A binder for this site on the Leptospira nucleotidyltransferase had to cover an exposed patch of aromatic and methionine side chains while accommodating a rim of acids, lysines and hydroxyl groups. Burying such a greasy surface is generally favorable, but any polar group that loses its water along the way needs a new partner.

Target sequence: MTFAQIQSALSAHKNEIIALGVEELYLFGSVLREENNLNSDVDILVKFRSGKKNFDNFMDLYFQLEEILNTKVDLLTEDSISDEFKNSIMAEVLHL

Starting binder, an 85-residue minibinder: MSPETRNKLDRIFAEMKENSIPAAKSVGQFERSVAKRKELIAEVKEIARKNPQDSIILDRFVKVAEESFAKDTAEKKEEIRRGLN

All structures and outcomes here are predictions, with no measured affinity behind them.

The patch lay along a target helix bearing F55, F58, M59, Y62 and F63. The binder met it with R6, F13 and M16 from helix 1 and with I57, R60, F61, V64 and A65 from helix 3. Each design was made from, and compared with, the best one so far, called the working design.

M1Y/Q53K came out far behind the starting design in the prediction. Both positions were in binder loops: M1 had rested on target F63 and made a backbone hydrogen bond to E66, while Q53 had made one to target K72. The variant could not be placed reliably, so the cost of the bulkier ring could not be separated from that of the added charge.

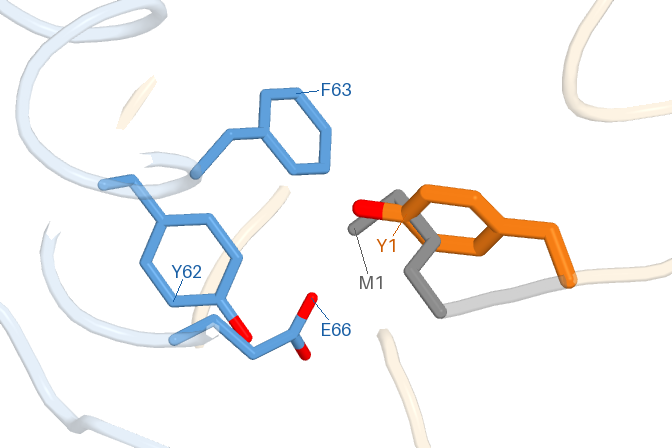
M1Y overlaid on the earlier design's pose near target Y62, F63 and E66, with the old side chain gray, the new one orange and target residues blue. In every panel, a dashed line is a polar contact in that particular model; the discussion ignores those that don't recur across predictions.

R6P/F61A also fell far behind, with no dependable model of the complex. Binder R6 had touched target F63, and binder F61 had sat among target F58, M59, Y62 and F63. Proline could have disturbed helix 1 and alanine could have hollowed out the interface, and either might have been enough.

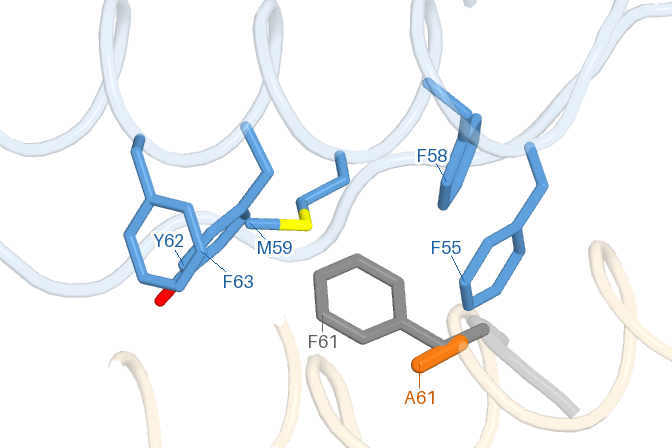
F61A superposed on the earlier design's pose, with target F55, F58, M59, Y62 and F63.

The prediction put F13G/M16V far behind. In helix 1, F13 had covered target F55 and M59, with M16 also leaning on F55. No trustworthy pose emerged, but both changes removed nonpolar surface and brought in residues less suited to a helix, which plausibly explained the loss.

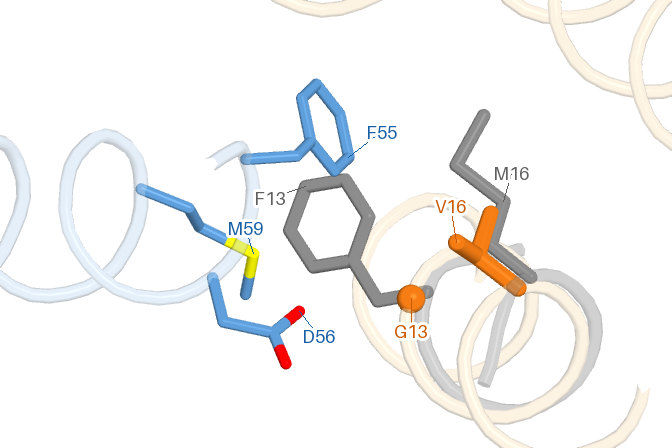
F13G/M16V laid over the earlier design's pose beside target F55, D56 and M59.

F13W/V64I came out about level, and the starting design stayed in place. The tryptophan kept target F55 and exchanged M59 for a hydrogen bond to D56, while the isoleucine in helix 3 reached target N54 as well as F55 and F58. Elsewhere, binder I57 gained target F58, but binder K17 and F61 lost target D56 and F63, respectively. Gains and losses appeared to cancel.

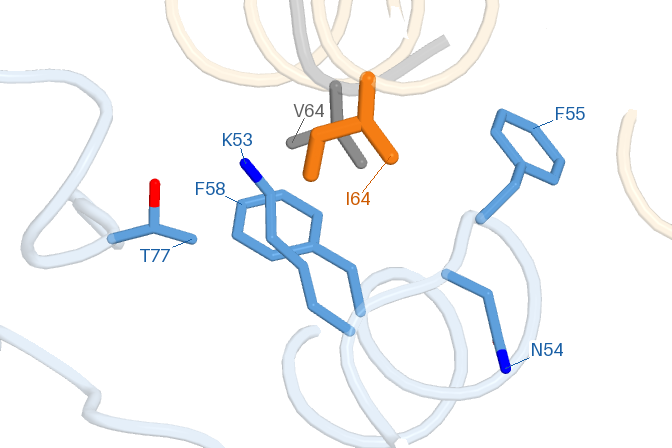
V64I among target K53, N54, F55, F58 and T77.

With D10V/R60Y, the design landed far behind in the prediction. Binder D10, in helix 1, had no stable partner, whereas R60 had lain against target F58 and L76 and formed a salt bridge with D74. A rigid ring may have fitted that partly polar spot poorly, although the binding mode was uncertain and the valine could not be cleared of blame.

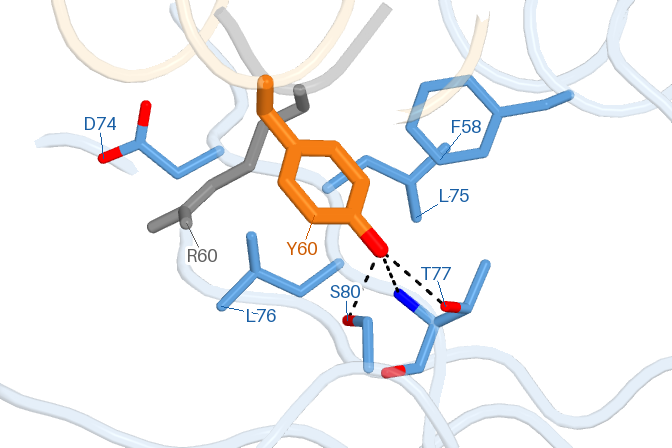
R60Y with target F58, D74, L76, T77 and S80.

I57R, made alone, came out far behind. The isoleucine in helix 3 had packed against target Y62, and the arginine variant found no convincing placement. The likely difficulty was forcing a long, charged side chain into a space that suited a compact hydrocarbon.

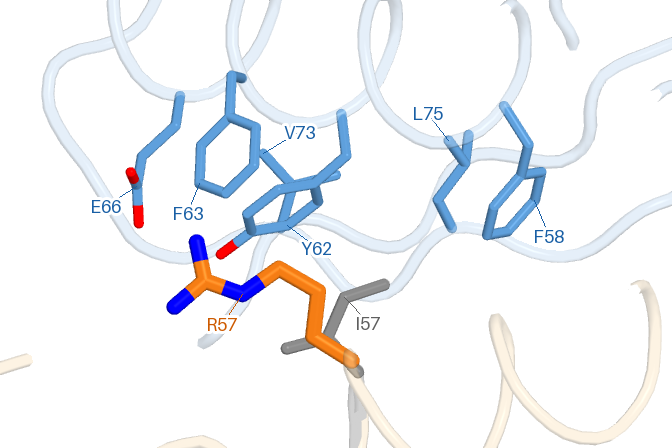
I57R set onto the earlier design's pose near target F58, Y62, V73 and L75.

R60E came out far ahead in the prediction and became the working design. The glutamate gave up the salt bridge to target D74, kept the packing on F58 and L76, and formed hydrogen bonds to the backbone of target T77 and to the T77 and S80 side chains. Farther away, binder R6 gained a salt bridge to target E66, and binder F13 took up target F63 as M1 and F61 left it. A carboxylate can accept hydrogen bonds from a backbone amide and hydroxyls at once, which probably suited this spot better than arginine or tyrosine did, despite the nearby acid.

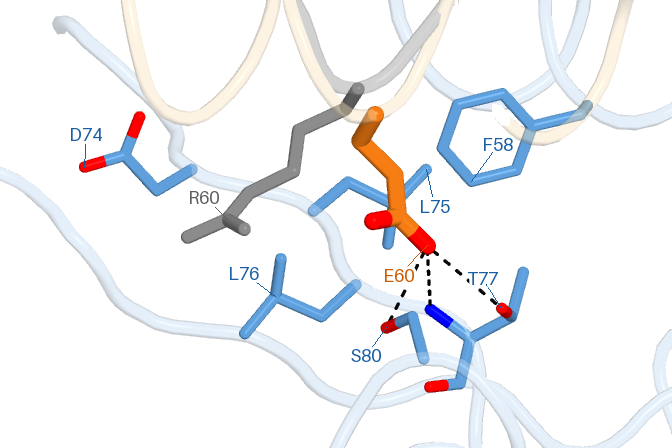
R60E beside target F58, D74, L76, T77 and S80.

I56M finished behind the new working design. At this helix 3 position, methionine kept the contact with target D74 and added L76, so the contacts did not explain the result. The cost of ordering a more flexible side chain was one possibility.

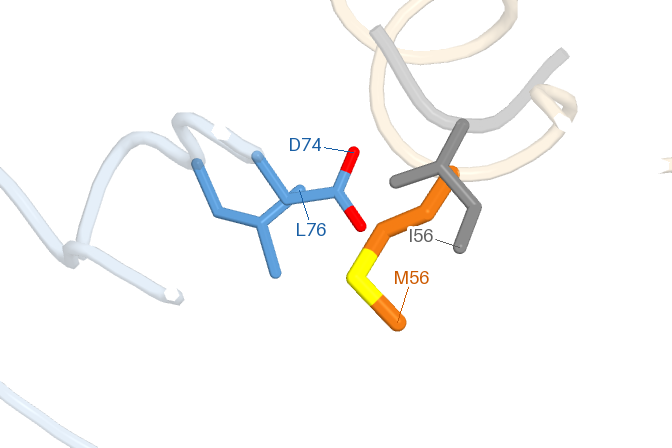
I56M next to target D74 and L76.

D10K/F13L moved ahead in the prediction, and both changes were carried forward with R60E. Binder D10 had only grazed target F63, whereas the lysine packed against it. The leucine let go of target F55, kept M59 and F63, and added D56 and D60. Binder L9 also reached target M59, binder S68 met target N54, and R37 in helix 2 formed a salt bridge with target D56. Replacing an acid near an acidic rim may have helped, as may a closer fit around the smaller leucine, but neither change was tested alone.

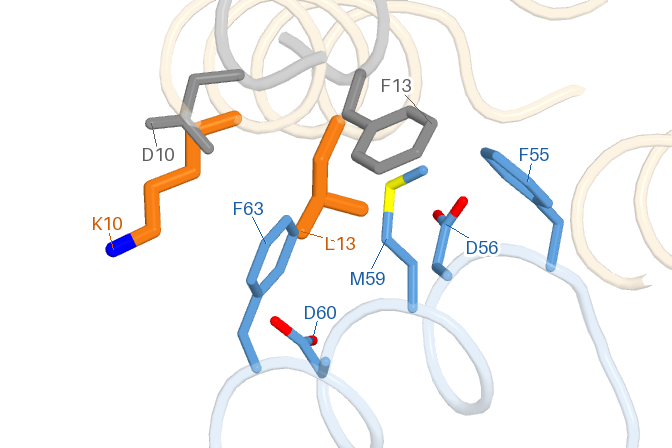
D10K/F13L facing target F55, D56, M59, D60 and F63.

Q29E left the prediction essentially unchanged and was not kept. Neither glutamine nor glutamate at this helix 2 position made a lasting contact with the target, so the new charge presumably had little to act on.

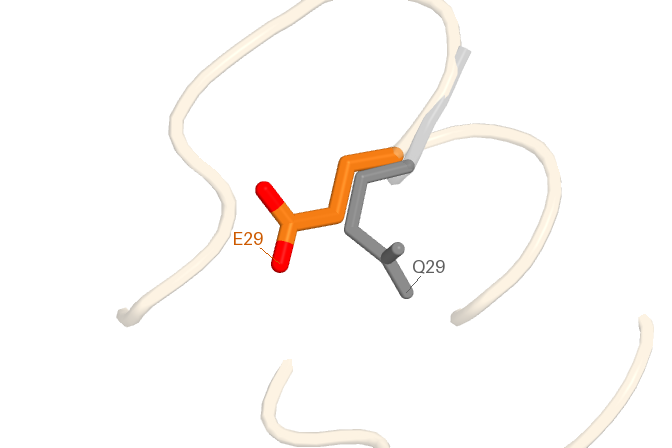
Q29E, with no target residue near enough to be shown.

L13I/M16I came out behind. Binder I13 held target M59 and F63 but no longer reached D56 or D60, while I16 still touched target F55. The salt bridge from binder R37 to target D56 disappeared, as did a hydrogen bond from binder S68 to the target F55 backbone. Branching close to the backbone may have altered how helix 1 settled on the patch, though either position could have been responsible.

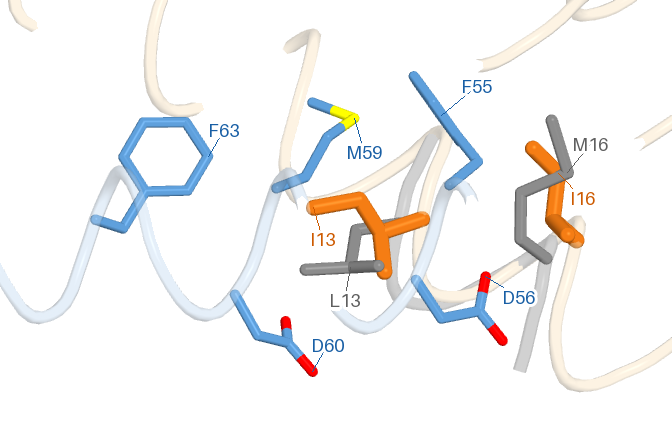
L13I/M16I against target F55, D56, M59, D60 and F63.

Q53D ran about even with the working design and was left aside. The loop's hydrogen bond to target K72 survived, as would be expected of an interaction made through the backbone, which depends little on the side chain.

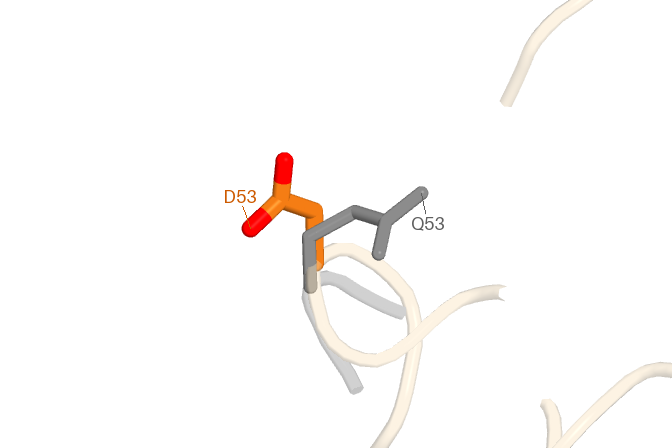
Q53D, with no target residue within drawing distance.

For K63H, the prediction was again a near tie, and lysine stayed. In helix 3, K63 had touched target S80 and paired with D79 while sitting close to the like charge of target K53. Histidine kept only the S80 contact, so losing an attraction may have been offset by losing a repulsion.

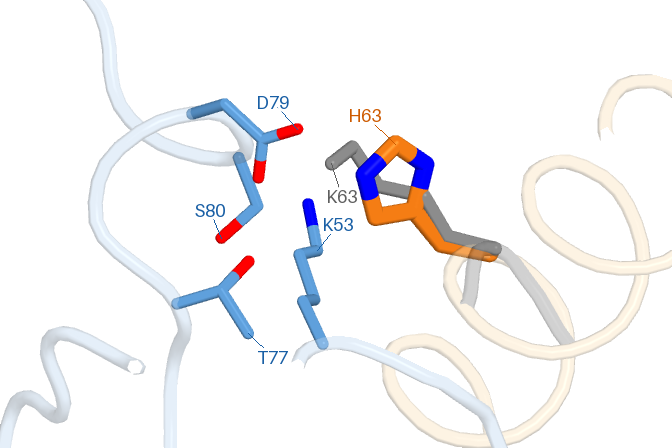
K63H near target K53, T77, D79 and S80.

F61Y/E67Q dropped far behind in the prediction. The tyrosine retained target F58, M59 and Y62 but lost F55, and the glutamine reduced binder E67's salt bridge with target K53 to a hydrogen bond. Burying a hydroxyl in the nonpolar center could have been costly, and so could removing a charge pair at the rim. Their shares remained unresolved.

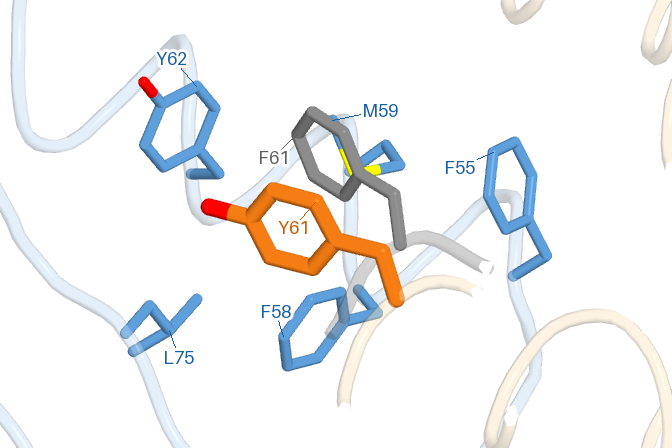
F61Y surrounded by target F55, F58, M59, Y62 and L75.

I57V/A65I ended up behind the working design. Binder I57 had by then been touching target F58, Y62 and L75, and the shorter valine reached only Y62. Binder position 65 met target F55 with either side chain. Lost packing at position 57 was the more visible explanation, although crowding by the larger I65 was also possible.

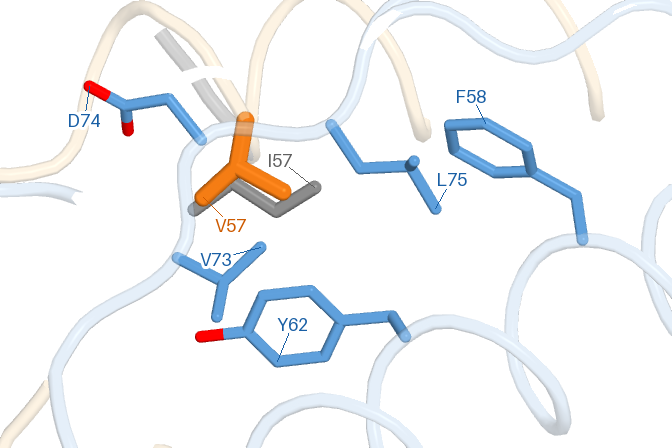
I57V with target F58, Y62, V73, D74 and L75.

M16W/F61M came out ahead in the prediction and joined the working design. The tryptophan stayed on target F55 and added a hydrogen bond to D56, as an indole can do through its NH. The methionine kept target M59 and Y62 but gave up F55 and F58. Binder L13 shifted from target D56 to F55, binder K17 picked up D56, and binder L9 lost target M59 and F63. The indole's match to an aromatic ring beside an acid may have supplied the gain, perhaps helped by a pliable M61, but only the pair could be credited.

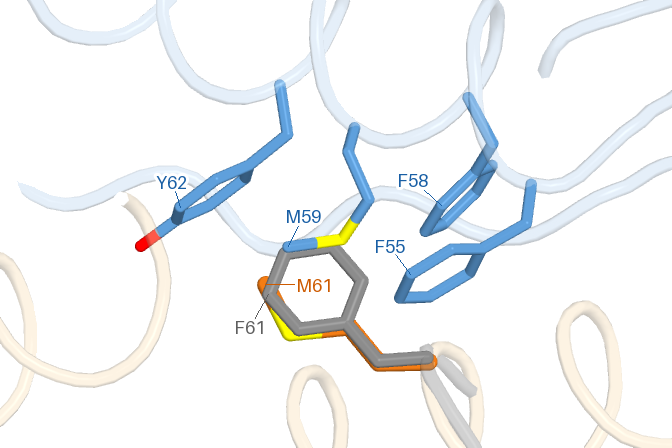
F61M amid target F55, F58, M59 and Y62.

R6W/R37K made no clear difference and was not adopted. The tryptophan kept target F63 and E66 and reached target E67, but forfeited the salt bridge to E66. Binder R37 had been only brushing target D56, and lysine made no persistent contact. Binder L9 regained target M59 and F63, and binder K10 paired with target E67, which may have compensated for the lost bridge.

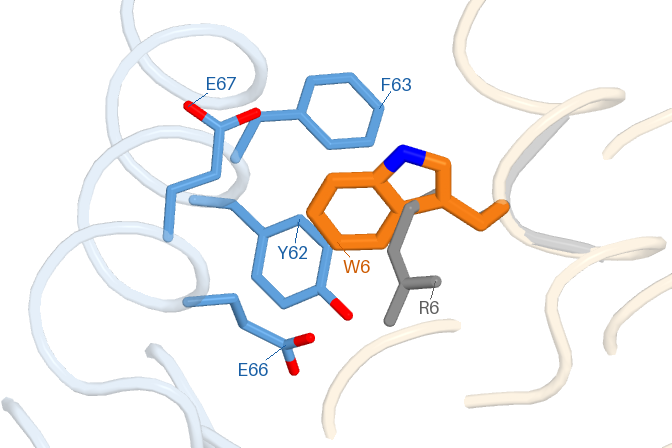
R6W alongside target Y62, F63, E66 and E67.

V64I, this time alone, came out level with the working design, which kept its valine. The extra methyl group again added target N54 to the contacts with F55 and F58. There seemed to be room for it, but no predicted benefit.

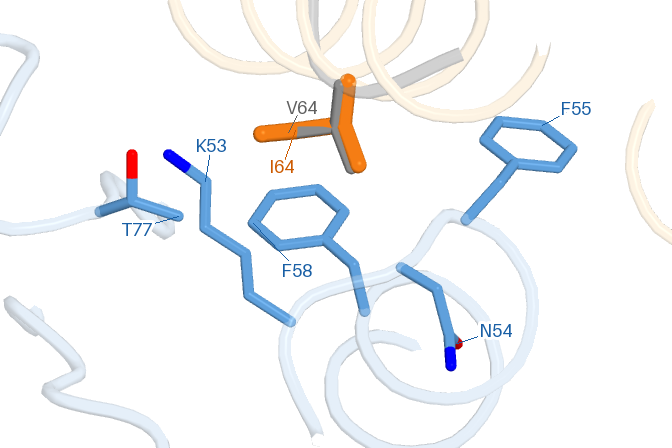
V64I close to target K53, N54, F55, F58 and T77.

A65V likewise finished neither ahead nor behind, and alanine was retained. Both side chains rested on target F55. Binder K63 no longer sat near the like charge of target K53, without any evident reward.

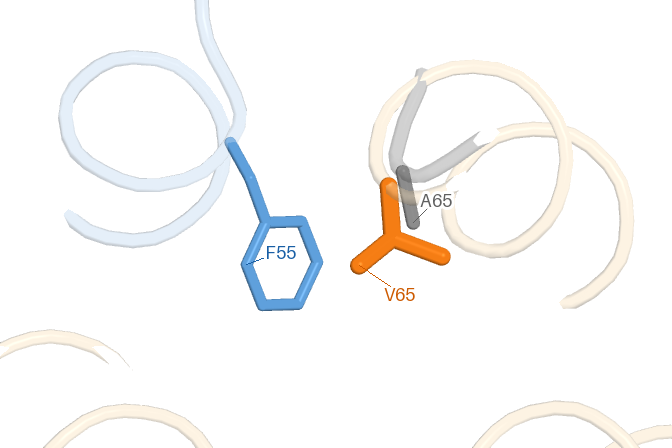
A65V beside target F55.

The best design overall carried D10K/F13L/M16W/R60E/F61M and came out far ahead of the start in the prediction, with a confidently modelled interface.

Final sequence: MSPETRNKLKRILAEWKENSIPAAKSVGQFERSVAKRKELIAEVKEIARKNPQDSIILDEMVKVAEESFAKDTAEKKEEIRRGLN

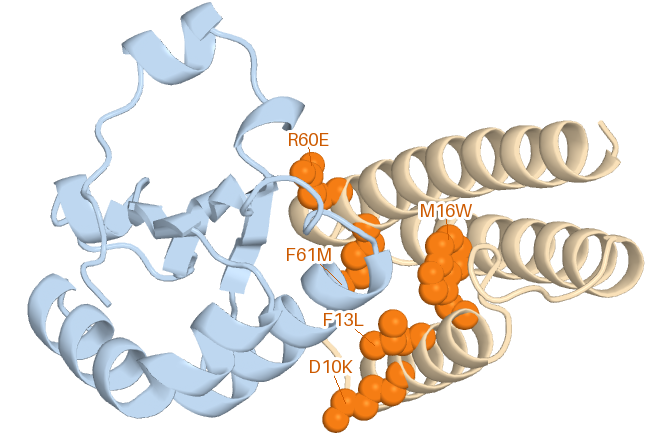
The whole final complex, with the target pale blue, the binder pale orange and the side chains that differ from the start as orange spheres.

The predictions favored a binder with a nonpolar center over target F55, F58, M59, Y62 and F63, bordered by well-matched polar groups. The clearest single preference was glutamate at binder position 60, accepting hydrogen bonds from target T77 and S80. Along the rest of helix 3, they favored isoleucine at 56 and 57, a sizeable nonpolar side chain at 61, valine or isoleucine at 64, and alanine or valine at 65, with binder E67 left paired to target K53. In helix 1, they favored K10 together with L13, and W16, spanning target F55 and D56, in combination with M61. Binder positions 6, 29, 37, 53 and 63 each tolerated a substitution without gain.

The single changes to avoid were arginine at binder position 57 and methionine at 56. Designs with paired changes argued, less specifically, against proline or glycine in helix 1, beta-branched residues at 13 and 16, tyrosine at 60, alanine or tyrosine at 61, and the combinations M1Y/Q53K and I57V/A65I.